The target was a T9SS type A sorting domain-containing protein from Bacteroidota.

Target sequence: MFAKTKTTTFIDNLTVEVDDIVPSPLHVVLLSEDGKICCKTQKLISTASTSFCIEGLSELPYGVYTLQCIQGDEMVECKAVKRV

Starting nanobody, numbered sequentially along the chain: QVQLVESGGGSVQAGGSLRLSCAASGNTSSIDVFGWFRQGPGKEREGVASIIWTLGLPYYTDSVKGRFTISQDNAKNTIYLQMNSLKPEDTAMYFCAGKRITNTARLLGVDKNYWGRGTQVTVSS

A model of the two together, with the target as the first chain:
């Protein structure tokens, strides 16, 4: 699993840990429970291990979210919970 | 549960074009990745192209890059494969497939959850 959230819950931001590097852009999408895109970003990762923070999440409704990460030919999903 | 129905296969001369369609029905909202796969005579089934439904983000196997284009129509729950500059080695049974991601997946991996019955593509020299 080349990417995951650092924690299973969040309030204002969500930290993503990335373990593997390939010469492909990393696509990151946060989806609401009904599958709508809450945010998306694209990063070019150049180090073997890194983390970054998705910010600006304070106004999202409380609930369950899905983080999708795509790099090259691989896709991962993680669940995260927006809490009070 | 999910039903995938391919259409658009047929016979064409080398250099020609075909457009495949895959209509998805049933509980399709749970599918994260759709793809096209093919199996030629005496060969194993291989991934051709995939598309991540939420992003419309395509991925292709090297042998079809620049010749094939995968696309989606969200309103019709349909995916397409436009095949241009066809070669005899593209001759195969073409399958539509869908994957529900639980943790991780290869975009062109054959471990898909749902498969269509296939449509034949034959390219003659």
């Amino acid at each position: 699993m080349f990417a995951k959230t650092k924690t299973t819950t969040f309030i204002d931001n969500l930290t993503v840990e990335v373990d593997d590097i390939v010469p492909s852009p990393l696509h990151v999408v946060l989806l609401s429970e009904d599958g709508k895109i809450c945010c998306k970003t694209q990063k070019l990762i150049s180090t073997a291990s890194t983390s970054f923070c998705i910010e600006g999440l304070s106004e999202l409704p409380y609930g369950v979210y899905t983080l999708q990460c795509i790099q090259g030919d691989e896709m991962v999903e993680c669940k995260a919970v927006k809490r009070v | 549960q999910v039903q995938l129905v391919e259409s658009g296969g047929g016979s064409v001369q080398a250099g020609g074009s075909l457009r495949l369609s895959c209509a998805a029905s049933g509980n399709t909202s749970s599918i994260d990745v759709f793809g096209w796969f093919r199996q030629g005579p005496g060969k194993e089934r291989e991934g051709v192209a995939s598309i991540i439904w939420t992003l419309g983000l395509p991925y292709y196997t090297d042998s079809v890059k620049g010749r094939f284009t995968i696309s989606q129509d969200n309103a019709k729950n349909t995916i397409y494969l436009q095949m241009n500059s066809l070669k005899p080695e593209d001759t195969a049974m073409y399958f539509c497939a869908g994957k529900r991601i639980t943790n991780t997946a290869r975009l062109l991996g054959v471990d898909k959850n749902y498969w269509g019955r296939g449509t034949q593509v034959t390219v003659s020299s």

All structures and effects on binding were computed, not measured, and are at best plausible estimates.

In the first step, L55P in the binder's CDR2 seemed to diminish predicted affinity. L55 had rested against target V29, whereas proline lay against target L31 and I37. The neighbouring binder T54 lost its contact with L31 and bonded to target Q68 through its backbone instead of its side chain, suggesting that proline had reshaped the loop. The starting design remained the incumbent.

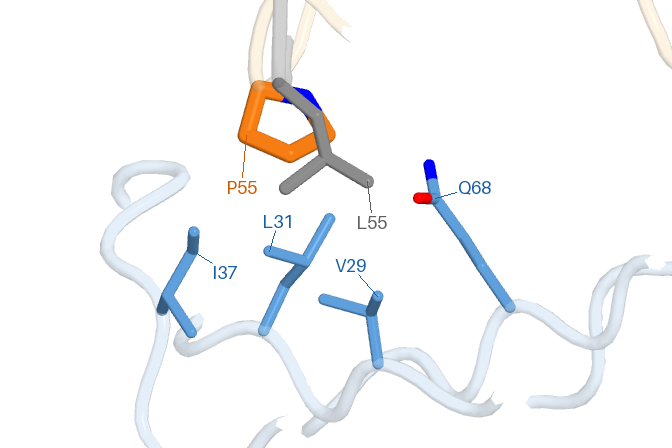
L55P near target V29, L31, I37 and Q68, with the old binder laid onto the new pose (old side chain gray, new orange, target residues blue). Only one of the repeated predictions is pictured each time, with dashes for its possible hydrogen bonds; only those that persist from model to model count as bonds in the text.

For this binder, L55Q with L107P was predicted to hinder binding severely, and no reliable complex emerged. Binder L107, in CDR3, had touched target M75 and shared a backbone hydrogen bond with target D73. Proline lacks an amide hydrogen and may have disrupted that pairing, although glutamine could also have suited target V29 poorly.

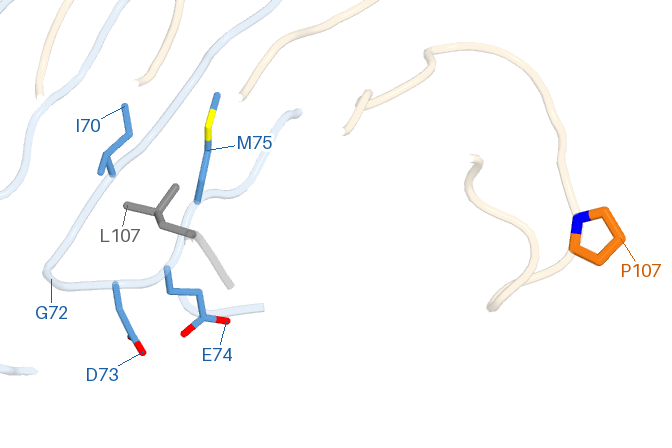
L107P laid onto the earlier design's pose, near target I70, D73 and M75.

The modelled effect of L55I on binding, judged against the incumbent, was an improvement. Isoleucine kept the contact with target V29 and also reached target K40. Its branching may have fitted these strand residues better while preserving hydrophobic character. The change was carried forward.

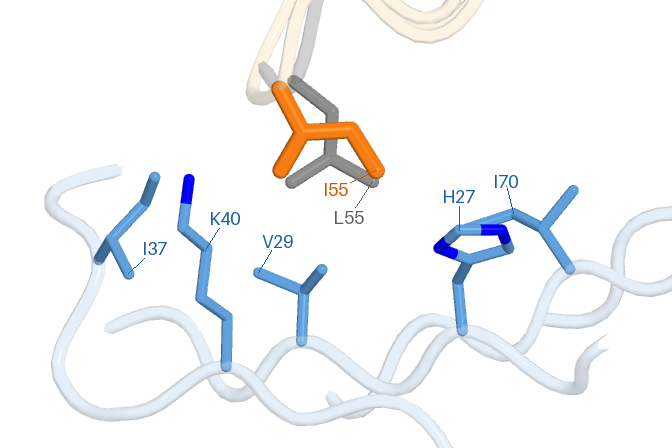
L55I among target H27, V29, I37, K40 and I70.

I52D with R106Q seemed to diminish predicted affinity greatly, leaving the binder's placement uncertain. Binder I52 had covered target I70 and M75, and binder R106 had formed salt bridges with target D73 and E74. Either placing a charge on a hydrophobic patch or removing one from beside an acidic pair could have been responsible.

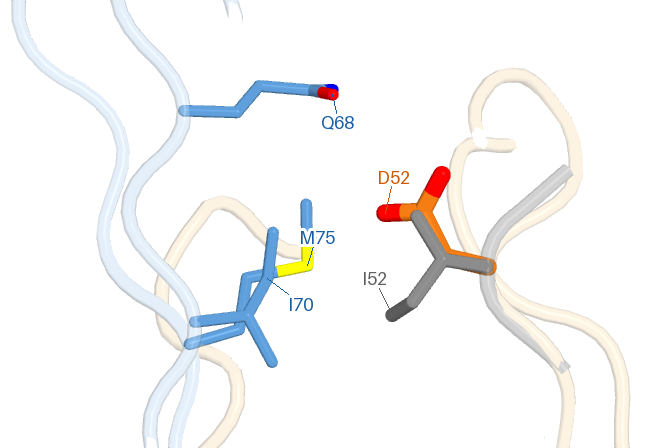
I52D laid onto the earlier design's pose, near target Q68, I70 and M75.

For this binder, L57I with L107E was expected to hinder binding severely. Binder L57 had lain against target H27 and I70, and binder L107 against target D73 and M75. Glutamate might have been repelled by D73, but the variant gave no dependable pose, and neither change could be singled out.

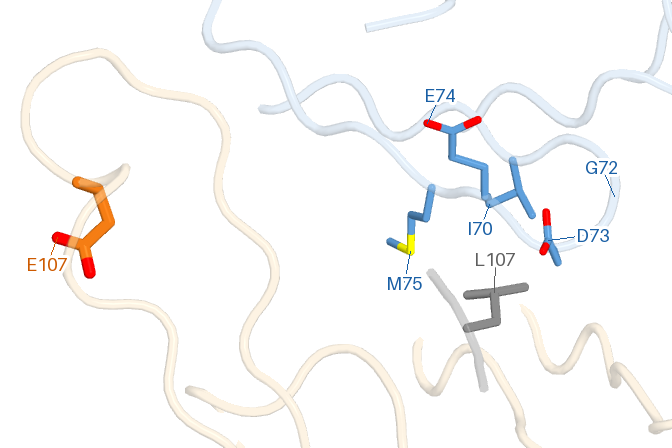
L107E laid onto the earlier design's pose, near target D73, E74 and M75.

The computed effect of I52R with L107F on binding was a large reduction. R52 hydrogen-bonded to target Q68 but left target M75, while binder T54 lost both its own bond to Q68 and its contact with target L31. F107 kept the leucine's contacts and added target I70. Arginine may have displaced T54 from its partner, though crowding by the larger ring was also possible.

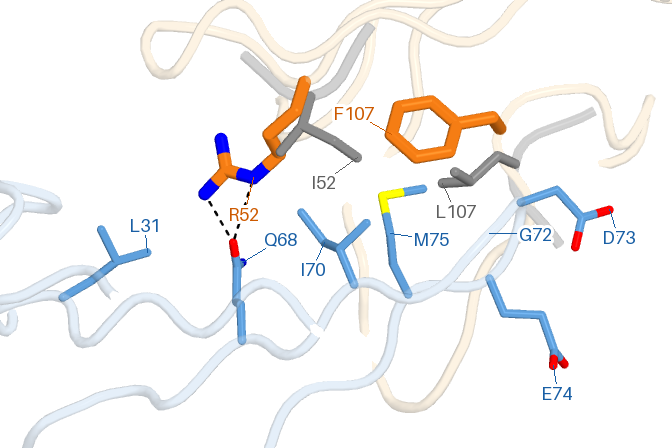
L107F and I52R near target L31, Q68, I70, D73 and M75.

I52Q with Y59K appeared to lower predicted affinity. Q52 stayed against target I70 and M75 and bonded to target Q68, and binder T54 again lost its bond to that residue. K59 only grazed target G72 and D73, the loop on which the tyrosine ring had rested. Both competition for Q68 and poorer coverage of the loop were plausible costs.

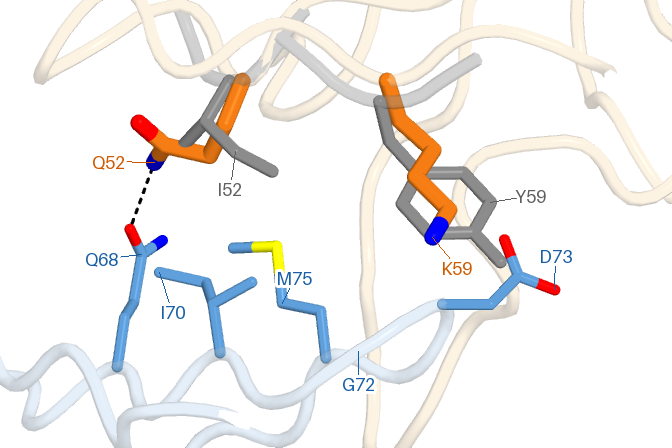
I52Q and Y59K near target Q68, I70, G72, D73 and M75.

For this binder, I55W was predicted to hinder binding severely. Tryptophan retained the contacts with target V29 and K40 and extended to target H27, I37 and I70. These contacts alone did not explain the loss, although the indole may have been too bulky to sit comfortably.

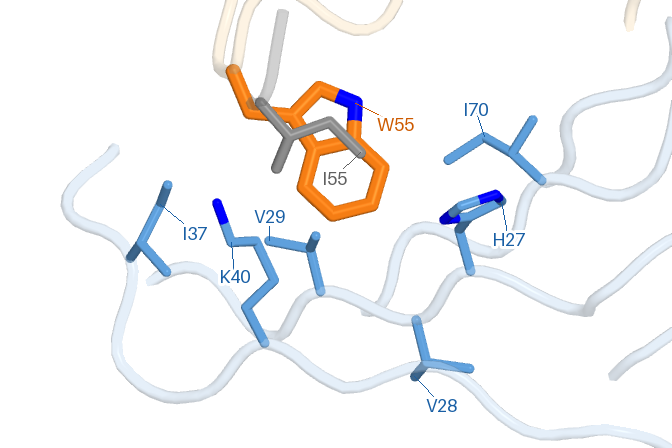
I55W among target H27, V29, I37, K40 and I70.

Judged against the incumbent, the modelled effect of T104I with L107Q on binding was a large reduction. I104 touched target V76 but could not reproduce the threonine's hydrogen bond to the backbone of target M75. Q107 added hydrogen bonds to target G72 and D73 while giving up the leucine's contact with M75. The new polar interactions apparently did not compensate for the losses at that methionine.

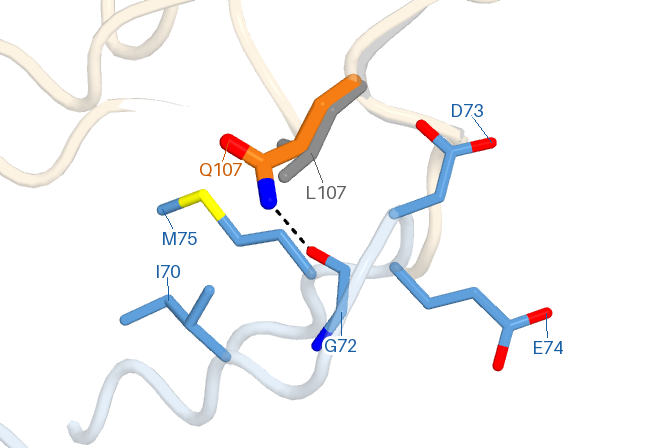
L107Q near target I70, G72, D73, E74 and M75.

D32N with I101T seemed to diminish predicted affinity. In CDR1, N32 replaced an acid close to target E77 with a hydrogen bond to it, but lost the aspartate's bond to target Q68. T101 remained against E77 and, unlike isoleucine, did not reach target M75. Any relief of charge repulsion was presumably outweighed.

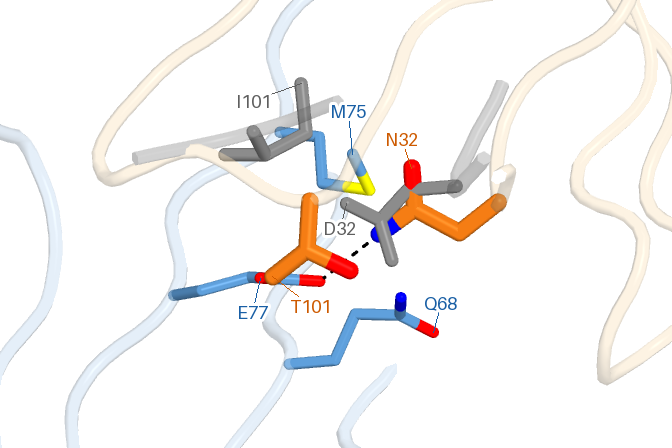
D32N and I101T near target Q68, M75 and E77.

For this binder, L57F with L107F was expected to hinder binding severely, and the variant could not be placed with confidence. The leucines had covered adjoining target surfaces, H27 and I70 for one and D73 and M75 for the other. Two aromatic rings may have overfilled that space.

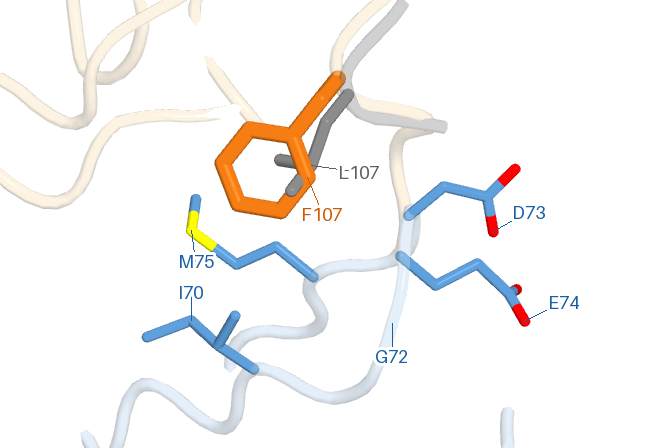
L107F near target I70, G72, D73, E74 and M75.

The computed effect of D32Y with R106G on binding was a large reduction, with no well-defined complex. Glycine could not supply the arginine's salt bridges to target D73 and E74, and may have loosened CDR3. Tyrosine added bulk where aspartate had bonded to target Q68, so the cause remained ambiguous.

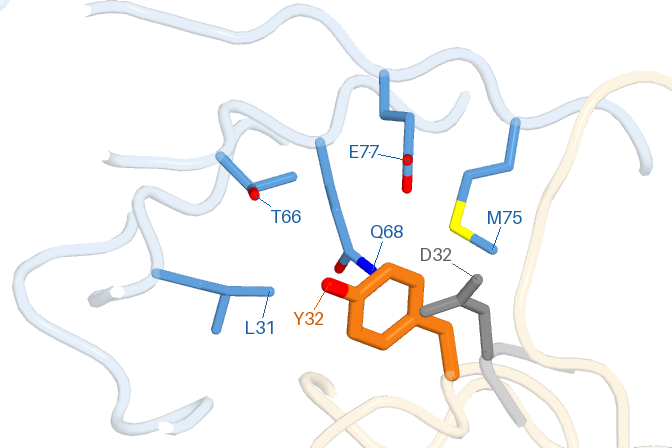
D32Y near target L31, T66, Q68, M75 and E77.

D32R with I101V seemed to enhance predicted affinity. R32 lay against target E77 and formed a salt bridge with it, despite approaching the positive charge of target K79. V101 preserved the isoleucine's contacts with target M75 and E77. Turning repulsion into attraction was a plausible explanation, but the changes were not tested separately. Both joined L55I in the incumbent.

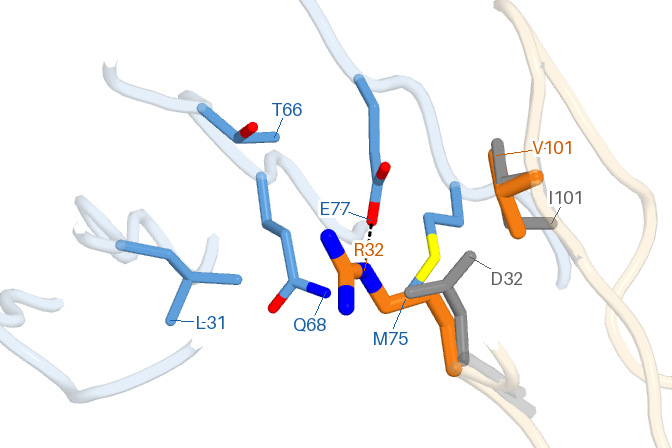
D32R and I101V near target Q68, M75 and E77.

For this binder, I52V with T54S was predicted to help binding. V52 still covered target I70 and M75, and S54 still touched target L31 and bonded to target Q68. Each side chain shed a carbon while keeping its chemistry, and the unchanged contacts did not explain the gain. Both changes were retained.

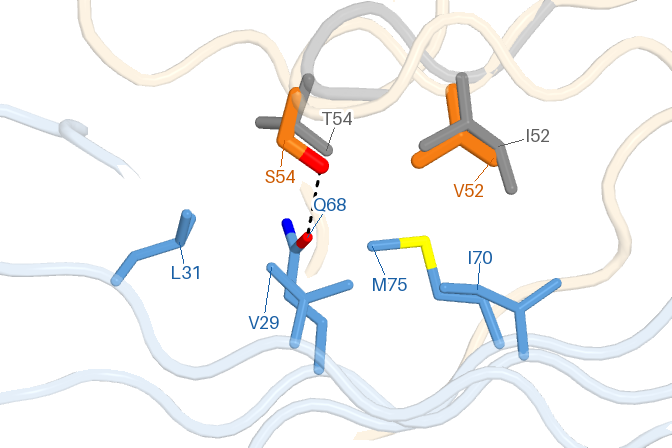
T54S and I52V near target V29, L31, Q68, I70 and M75.

The modelled effect of N103T with L107F on binding, judged against the new incumbent, was a reduction. T103 preserved the backbone pairing with target E77. F107 kept the leucine's contacts and spread onto target I70 and E74, while binder L57 lost its contact with I70. The ring may therefore have intruded on a surface that was already well covered.

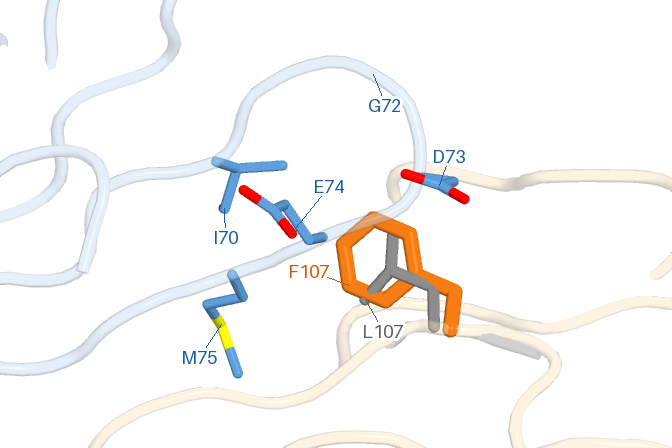
L107F beside target I70, D73, E74 and M75.

V52I with L107N seemed to diminish predicted affinity greatly. The restored isoleucine touched target I70, and asparagine added a hydrogen bond to the backbone of target D73, but neither position still contacted target M75. Binder L57 also left I70, and binder T104 lost its bond to the M75 backbone. The pattern suggested a general loosening around the hydrophobic patch.

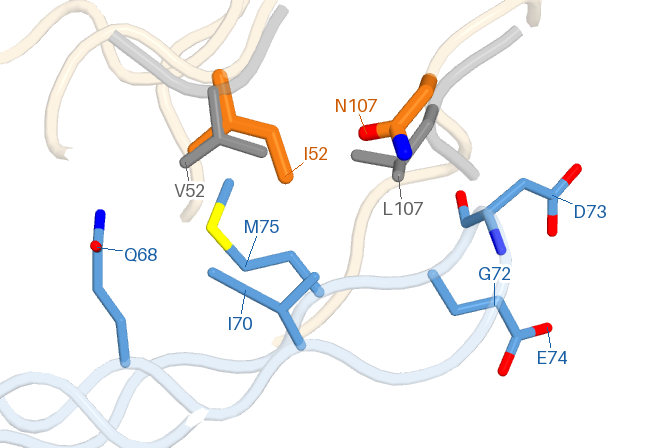
L107N and V52I near target Q68, I70, D73 and M75.

For this binder, I55W, now made in the updated incumbent, was again predicted to hinder binding severely. Isoleucine by then touched only target V29, whereas tryptophan also reached target H27, I37, K40 and I70. In both backgrounds, a broader footprint apparently did not amount to a better fit.

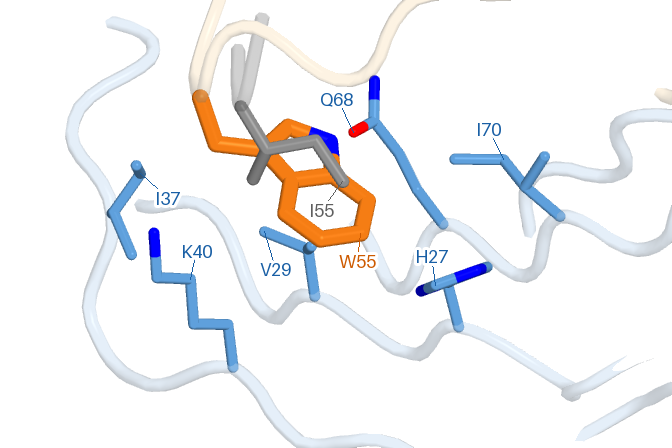
I55W among target H27, V29, I37, K40, Q68 and I70.

The computed effect of R32N with V101K on binding was a reduction. N32 touched target M75 and offered target E77 a hydrogen bond in place of the salt bridge. K101 scarcely reached E77, against which valine had rested, so the relocated positive charge apparently did not substitute for arginine. Binder T104 and L107 also lost their interactions with M75.

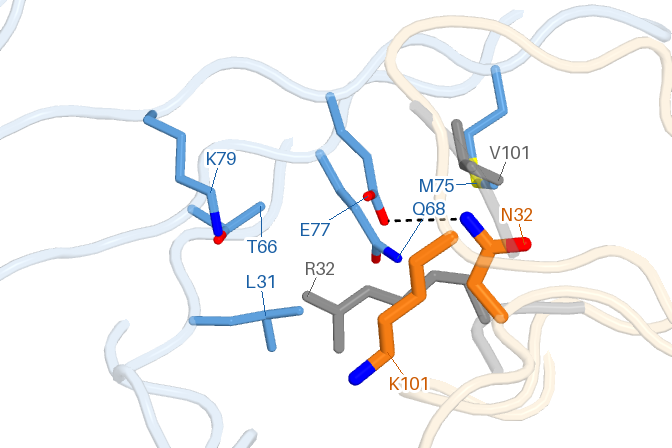
R32N and V101K near target Q68, M75, E77 and K79.

T102Y seemed to leave predicted affinity essentially intact. Binder T102 had only brushed target E77, and tyrosine made no persistent contact with the target, consistent with a position peripheral to the interface. The change was not adopted.

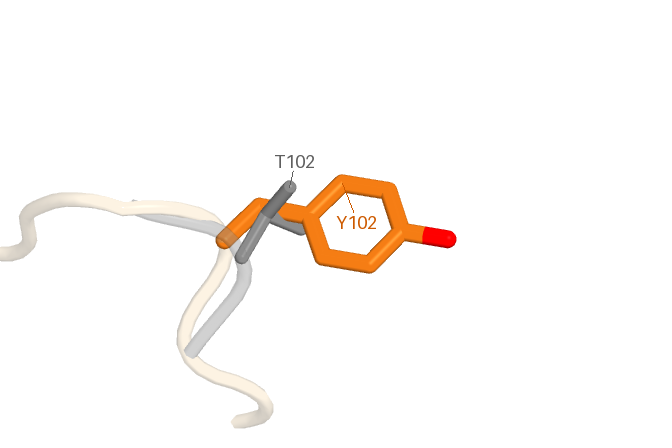
T102Y, with no target residue close enough to be drawn.

The best design overall carried D32R, I52V, T54S, L55I and I101V. Its complex was modelled with confidence, and it was predicted to bind far better than the starting nanobody.

Final sequence: QVQLVESGGGSVQAGGSLRLSCAASGNTSSIRVFGWFRQGPGKEREGVASIVWSIGLPYYTDSVKGRFTISQDNAKNTIYLQMNSLKPEDTAMYFCAGKRVTNTARLLGVDKNYWGRGTQVTVSS

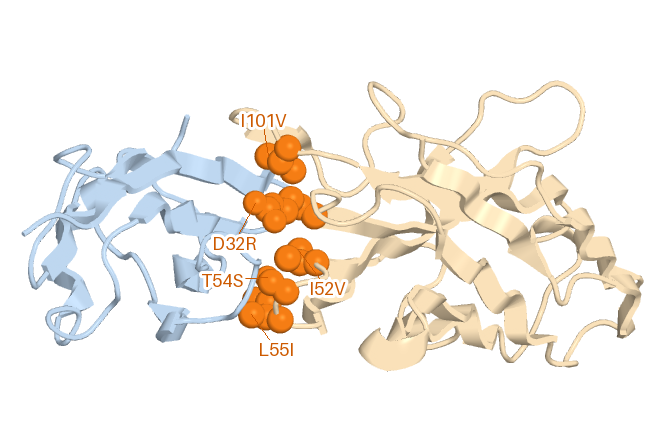
The whole final complex, with the target in pale blue, the binder in pale orange and side chains that differ from the start as orange spheres.

Taken together, the predictions favored a binder whose CDR3 ran alongside a target strand, with the backbones of binder N103, A105 and L107 paired to target E77, M75 and D73, and the hydroxyl of binder T104 bonded to the M75 backbone. Arginines at binder positions 32 and 106 complemented the acids along this stretch, the former meeting target E77 and the latter target D73 and E74.

On the hydrophobic surface, the predictions favored modest aliphatic side chains: binder V52, L57 and L107 around target I70 and M75, and binder I55 on target V29. Around these, the preferred design placed a small hydroxyl residue at position 54 for target Q68, tyrosine at 59 over target G72 and D73, and valine at 101 against target E77.

The predictions argued most directly against proline or tryptophan at binder position 55. They also disfavored designs with polar or charged residues at 52 or 101, without arginine at 106, or with any of the tested replacements for leucine at 107, although all of that evidence came from paired changes. Compact hydrophobic packing and matched charges generally fared better than added bulk or extra hydrogen bonds.